Student: Which surface does this nanobody cover on its target, a PadR family transcriptional regulator from Pseudonocardia?

Target: MMRSYVQAHLDLLLLAAIRAEPGDGAAVIRHLRERSGGKFAPSSQRVYAALHHLERNRLVERYPEPRRYTLTNSGRRSLEMKRKELDSFVAGVHAVLGQGGAKARPTRAPAASPGSRSPRRG

Starting nanobody: QVQLQESGGGLVQAGGSLRLSCAASGSSFPIFYMGWYRQAPGKQREFVAISGSRKIEYAGSVKGRFTISRDNAKNTVYLQMNSLEPEDTAVYYCNVEDASGDYWGQGTQVTVSA

Tutor: It covers a target helix bearing Y48, H52 and E55, a strand with E61 and R62, and a loop with P64 and R67. Numbering is sequential along each chain, not an antibody scheme. Nothing here is measured: structures and binding effects are all computed predictions.

Student: Briefly, how does the binder edit F32W change binding?

Tutor: It boosts predicted binding and becomes the working design. In CDR1, tryptophan keeps phenylalanine's contact with target H52, and its ring NH adds a hydrogen bond to target E55, which may explain the gain.

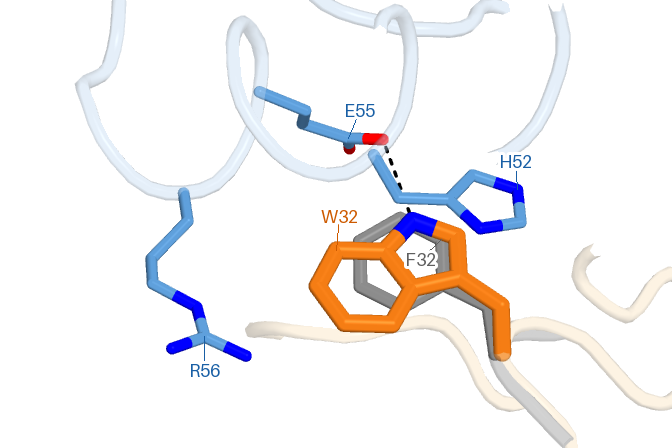
F32W, with the old side chain gray, the new one orange, and target H52, E55 and R56 blue. Throughout, dashed lines are the polar contacts of just the one model drawn; the description keeps to bonds found in a majority of the models.

Student: Is it true that I50M/S100G leaves binding unaffected?

Tutor: Yes, essentially, in the prediction, so neither edit is kept. Methionine in CDR2 settles against target P64, which isoleucine only grazes, while CDR3 position 100 just brushes target S44 either way.

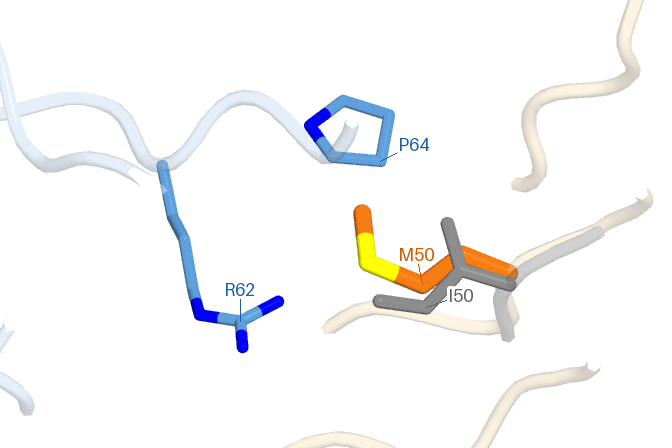
I50M beside target R62 and P64.

Student: What's the verdict on R54W/E57Y?

Tutor: Unfavourable, with much weaker predicted binding. In CDR2, W54 loses arginine's hydrogen bond to the target's R56 backbone, while Y57 gains bonds to target E61 and R62. Binder W32 and Y33 both lose hydrogen bonds to target E55, which may outweigh the gains.

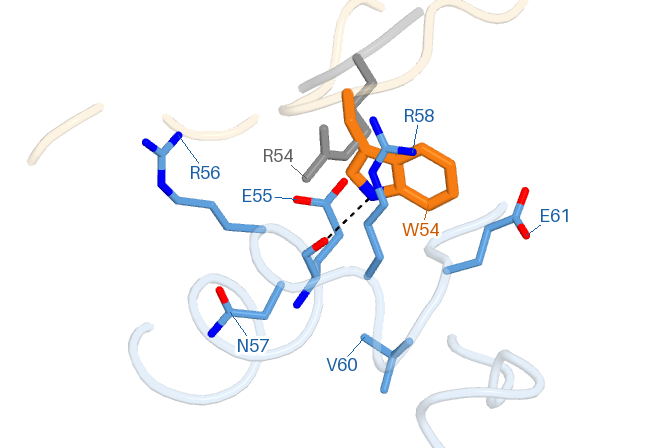
R54W near target E55, R56, R58 and E61.

Student: Is it correct that the S100L mutant outperforms the working design?

Tutor: No, it is predicted to underperform badly. Leucine only skims target S44, Q45 and Y48, while binder W32 gains contact with target Y48 and A49 and loses its bond to E55. The extra bulk may unsettle the fit along the helix.

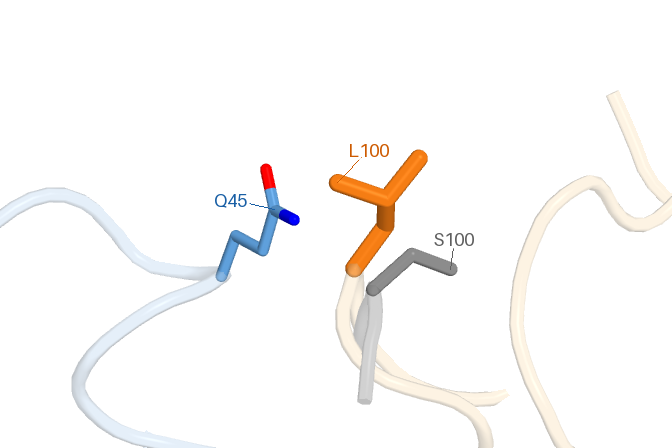
S100L beside target Q45.

Student: If the working design acquires W32F/I56T, which way does binding move?

Tutor: Downward, the model says. Binder position 56 has no lasting target contact with either side chain. Phenylalanine gives up the bond to target E55, and since this undoes the earlier gain, it is the likelier cause.

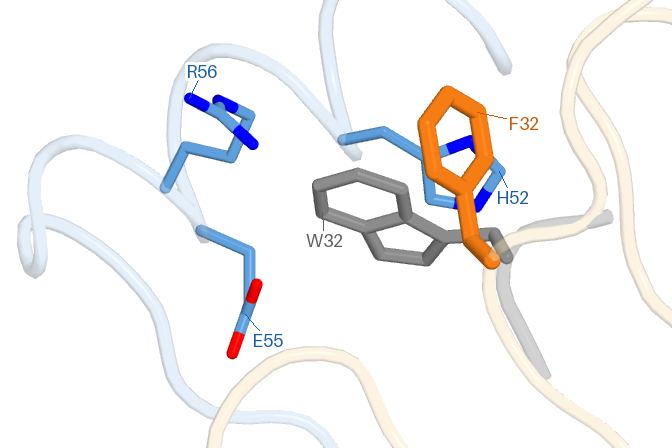
W32F with target H52, E55 and R56.

Student: What happens with R54W alone?

Tutor: Predicted binding falls sharply. Arginine's hydrogen bonds to the backbone of target E55 and R56 give way to simple packing, and binder W32 and S53 lose their bonds to E55. Here the bulky ring seems to disrupt a polar network.

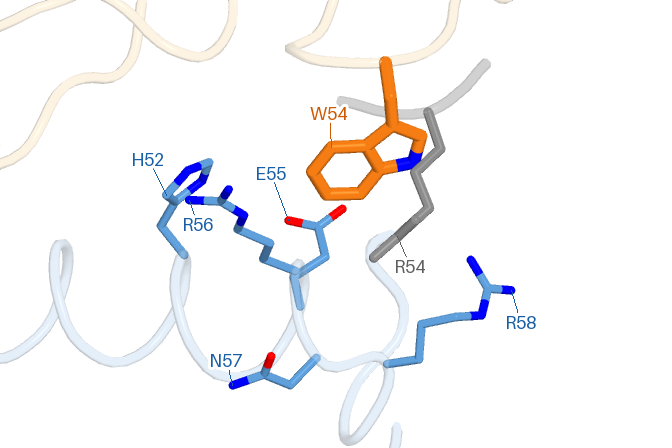
R54W with target H52, E55, R56 and R58.

Student: What does Y33F/I50M do?

Tutor: It improves predicted binding, and both edits join W32 in the working design. Without its hydroxyl, CDR1 residue 33 loses a hydrogen bond to target E55, but still lies against E55 and R62 and now reaches Y69. Binder M50 meets target P64. The neutral I50M/S100G mutant points toward Y33F as the source, though neither edit is isolated.

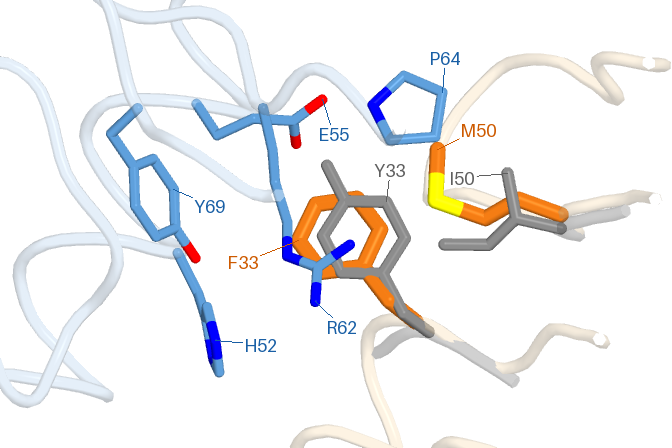
Y33F/I50M among target E55, R62, P64 and Y69.

Student: Would W32F now leave binding unaffected?

Tutor: Yes, the prediction is about level, so W32 stays. Phenylalanine loses the hydrogen bond to target E55 and the contact with R56, but rests against H52 and E55. That bond appears dispensable in this background.

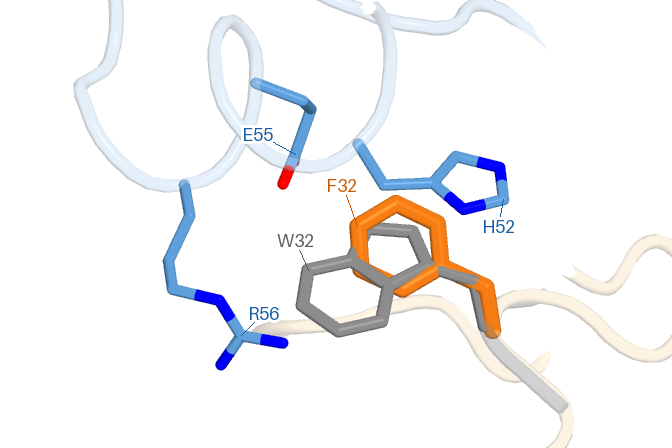
W32F beside target H52, E55 and R56.

Student: And the verdict on F33E/D98K?

Tutor: Strongly unfavourable for predicted binding. The mutant cannot be placed reliably on the target, so its contacts are unknown. Binder D98 only brushes target Y48 and H52, whereas F33 covers target E55, R62 and Y69. Replacing that ring with an acid near E55 is plausibly costly, but D98K may contribute.

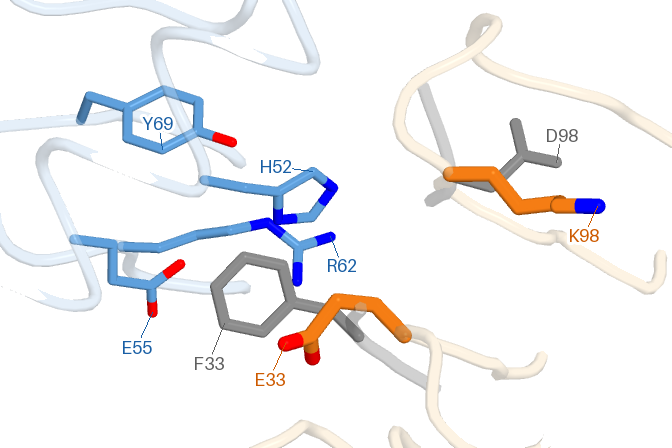
F33E/D98K with target H52, E55, R62 and Y69.

Student: Is it fair to say G101R beats the working design?

Tutor: No, it is expected to bind far more weakly. Arginine in CDR3 leans on target Y48, which glycine hardly reaches, and the backbone of binder S100 gains a bond to target S44. These contacts don't explain the loss; perhaps the loop needs glycine's flexibility.

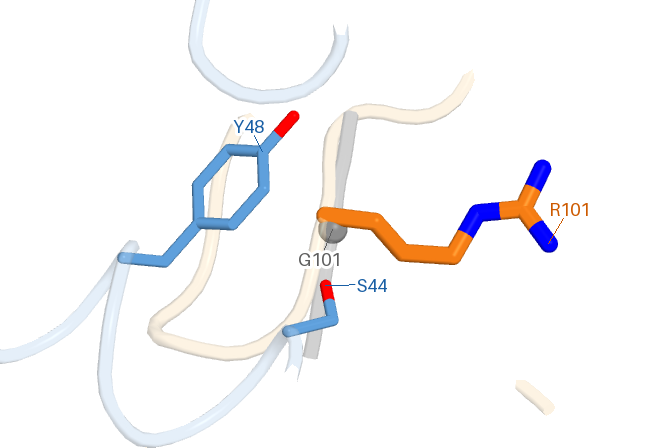
G101R near target S44 and Y48.

Student: Suppose the working design takes W32V. Where does binding go?

Tutor: Upward, by prediction, and V32 is carried forward. Valine keeps the contact with target H52 but gives up R56 and the bond to E55. The contacts offer no clear reason, though a compact side chain might let its neighbours sit better.

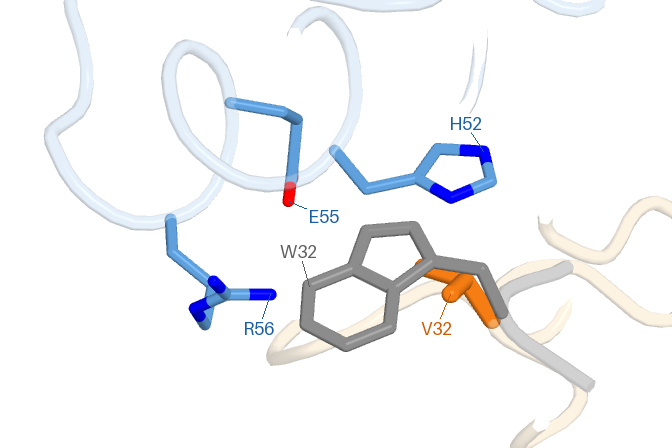
W32V with target H52, E55 and R56.

Student: What happens in the F33Y/R54W mutant?

Tutor: Modelled binding drops steeply. Binder Y33 keeps target R62 but loses E55. Binder W54 touches and hydrogen-bonds to target E55, yet lacks arginine's salt bridge and backbone bond there, and its contact with target R58. Either edit could be loosening the hold on the helix end.

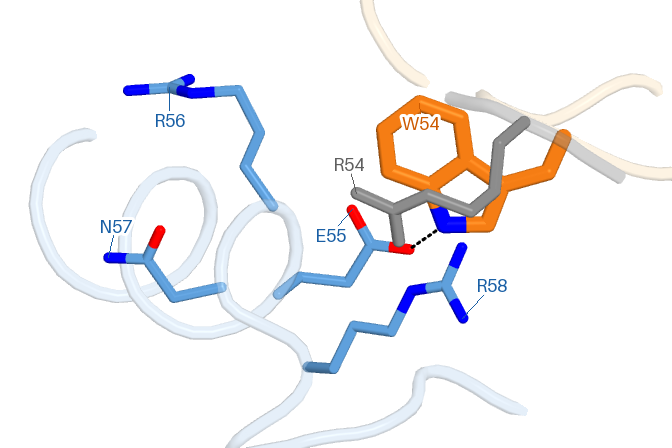
R54W beside target E55, R56, N57 and R58.

Student: How does M50E/G101Q change binding?

Tutor: It erodes predicted binding. Binder E50 stays on target P64 and forms a salt bridge with R62, but binder E97 stops packing against that arginine. Binder Q101, like glycine, scarcely meets target Y48. The acids may compete, or losing glycine may hurt.

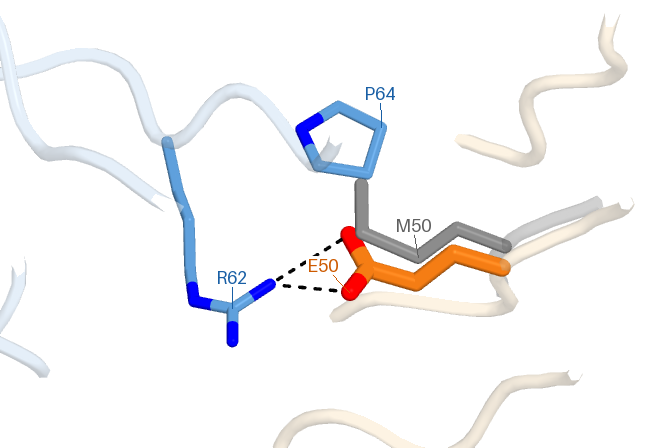
M50E near target R62 and P64.

Student: Is it true that R54W/E57Y leaves the current working design's binding unaffected?

Tutor: No, predicted binding rises, and both edits are kept. Binder W54 gives up the salt bridge to target E55 but keeps the backbone bond, spreads across target E55, R58, E61 and T72, and removes a positive charge beside R58. Binder Y57 lies along target R62, Y63 and P64, where glutamate meets only P64. The same pair fares far worse before V32, F33 and M50 arrive, so those residues probably let the rings seat differently.

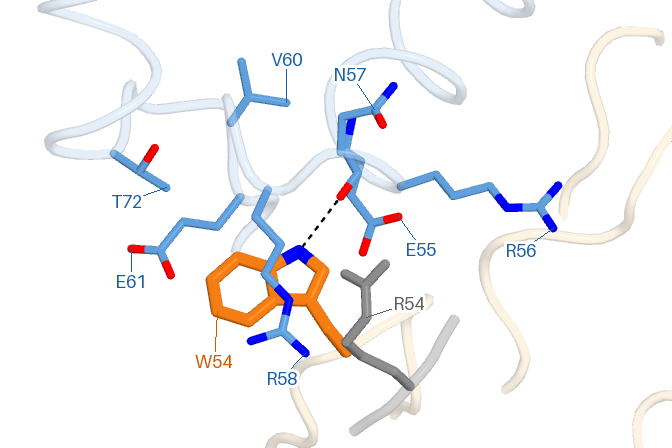
R54W among target E55, R58, E61 and T72.

Student: What's the verdict on Y57K/S100K?

Tutor: Unfavourable, with weaker computed binding. Binder K57 gains a salt bridge to target E61 but loses tyrosine's contact with R62, and binder K100 newly reaches target Q45. Losing the ring, or adding positive charge near an arginine-rich surface, may be responsible.

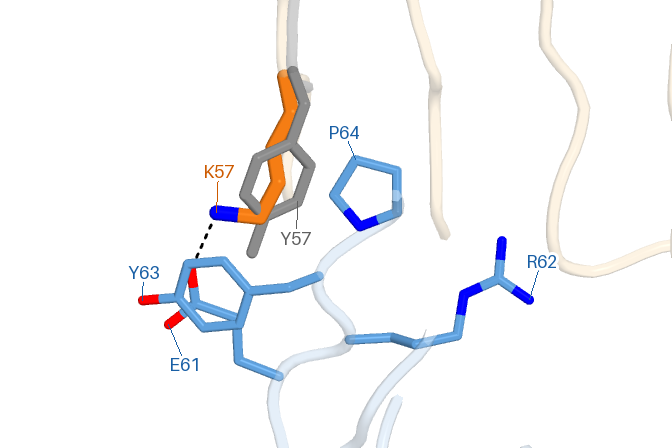
Y57K with target E61, R62, Y63 and P64.

Student: Does the D102W mutant outperform the working design?

Tutor: No, it is predicted to be on par, so D102 stays. This CDR3 edit trades a salt bridge with target R67 for packing against the same arginine, apparently an even exchange.

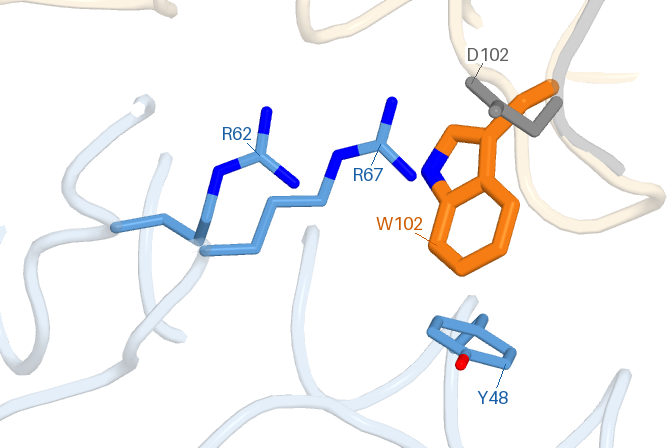
D102W near target Y48, R62 and R67.

Student: If the working design acquires F29Y/F33D, which way does binding move?

Tutor: Far downward, in the model. CDR1 position 29 touches target Q45 with either ring. Binder D33 forms a salt bridge with target R62, but loses phenylalanine's packing on H52 and E55 and puts a negative charge near E55. That seems the likelier cause, though it isn't isolated.

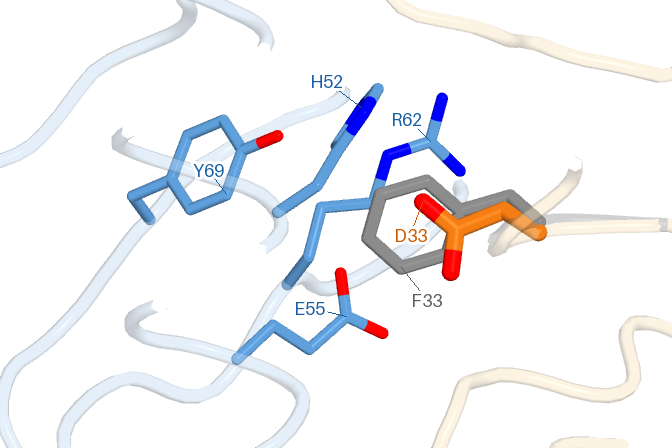
F33D among target H52, E55, R62 and Y69.

Student: Which design is best overall?

Tutor: The one carrying F32V/Y33F/I50M/R54W/E57Y. It is predicted to bind far better than the start, with a confidently modelled interface.

Final nanobody: QVQLQESGGGLVQAGGSLRLSCAASGSSFPIVFMGWYRQAPGKQREFVAMSGSWKIYYAGSVKGRFTISRDNAKNTVYLQMNSLEPEDTAVYYCNVEDASGDYWGQGTQVTVSA

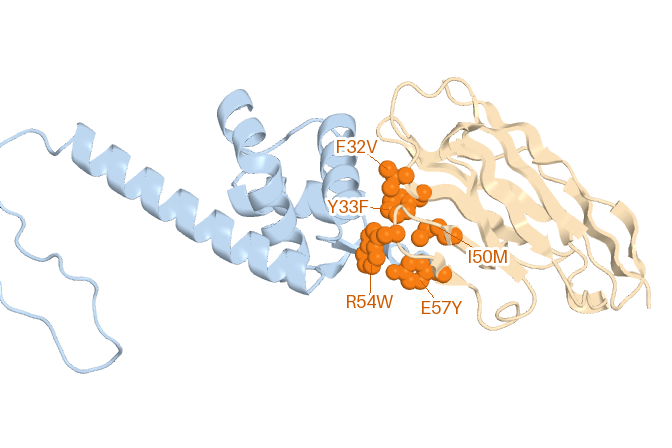
The final complex, with the target pale blue, the binder pale orange and side chains that differ from the start as orange spheres.

Student: So what does this target want from a binder?

Tutor: The predictions favour nonpolar and aromatic packing over this charged surface: compact V32 on target H52, F33 across target H52, E55 and R62, and M50 with framework F47 on target P64. Binder W54 and Y57 extend that cover over the helix end and strand, but help only as a pair alongside V32, F33 and M50 in these mutants.

Polar contacts complete the interface: binder S53 with target E55, binder K55 with target E61, and binder E97 with target H52, R62 and R67. Binder position 102 accepts aspartate or tryptophan.

The predictions disfavour mutants with acids at binder positions 33 or 50, lysine at 57, or larger side chains at 100 and 101. A new salt bridge is no guarantee of a gain, and an edit is worth revisiting once its neighbours change.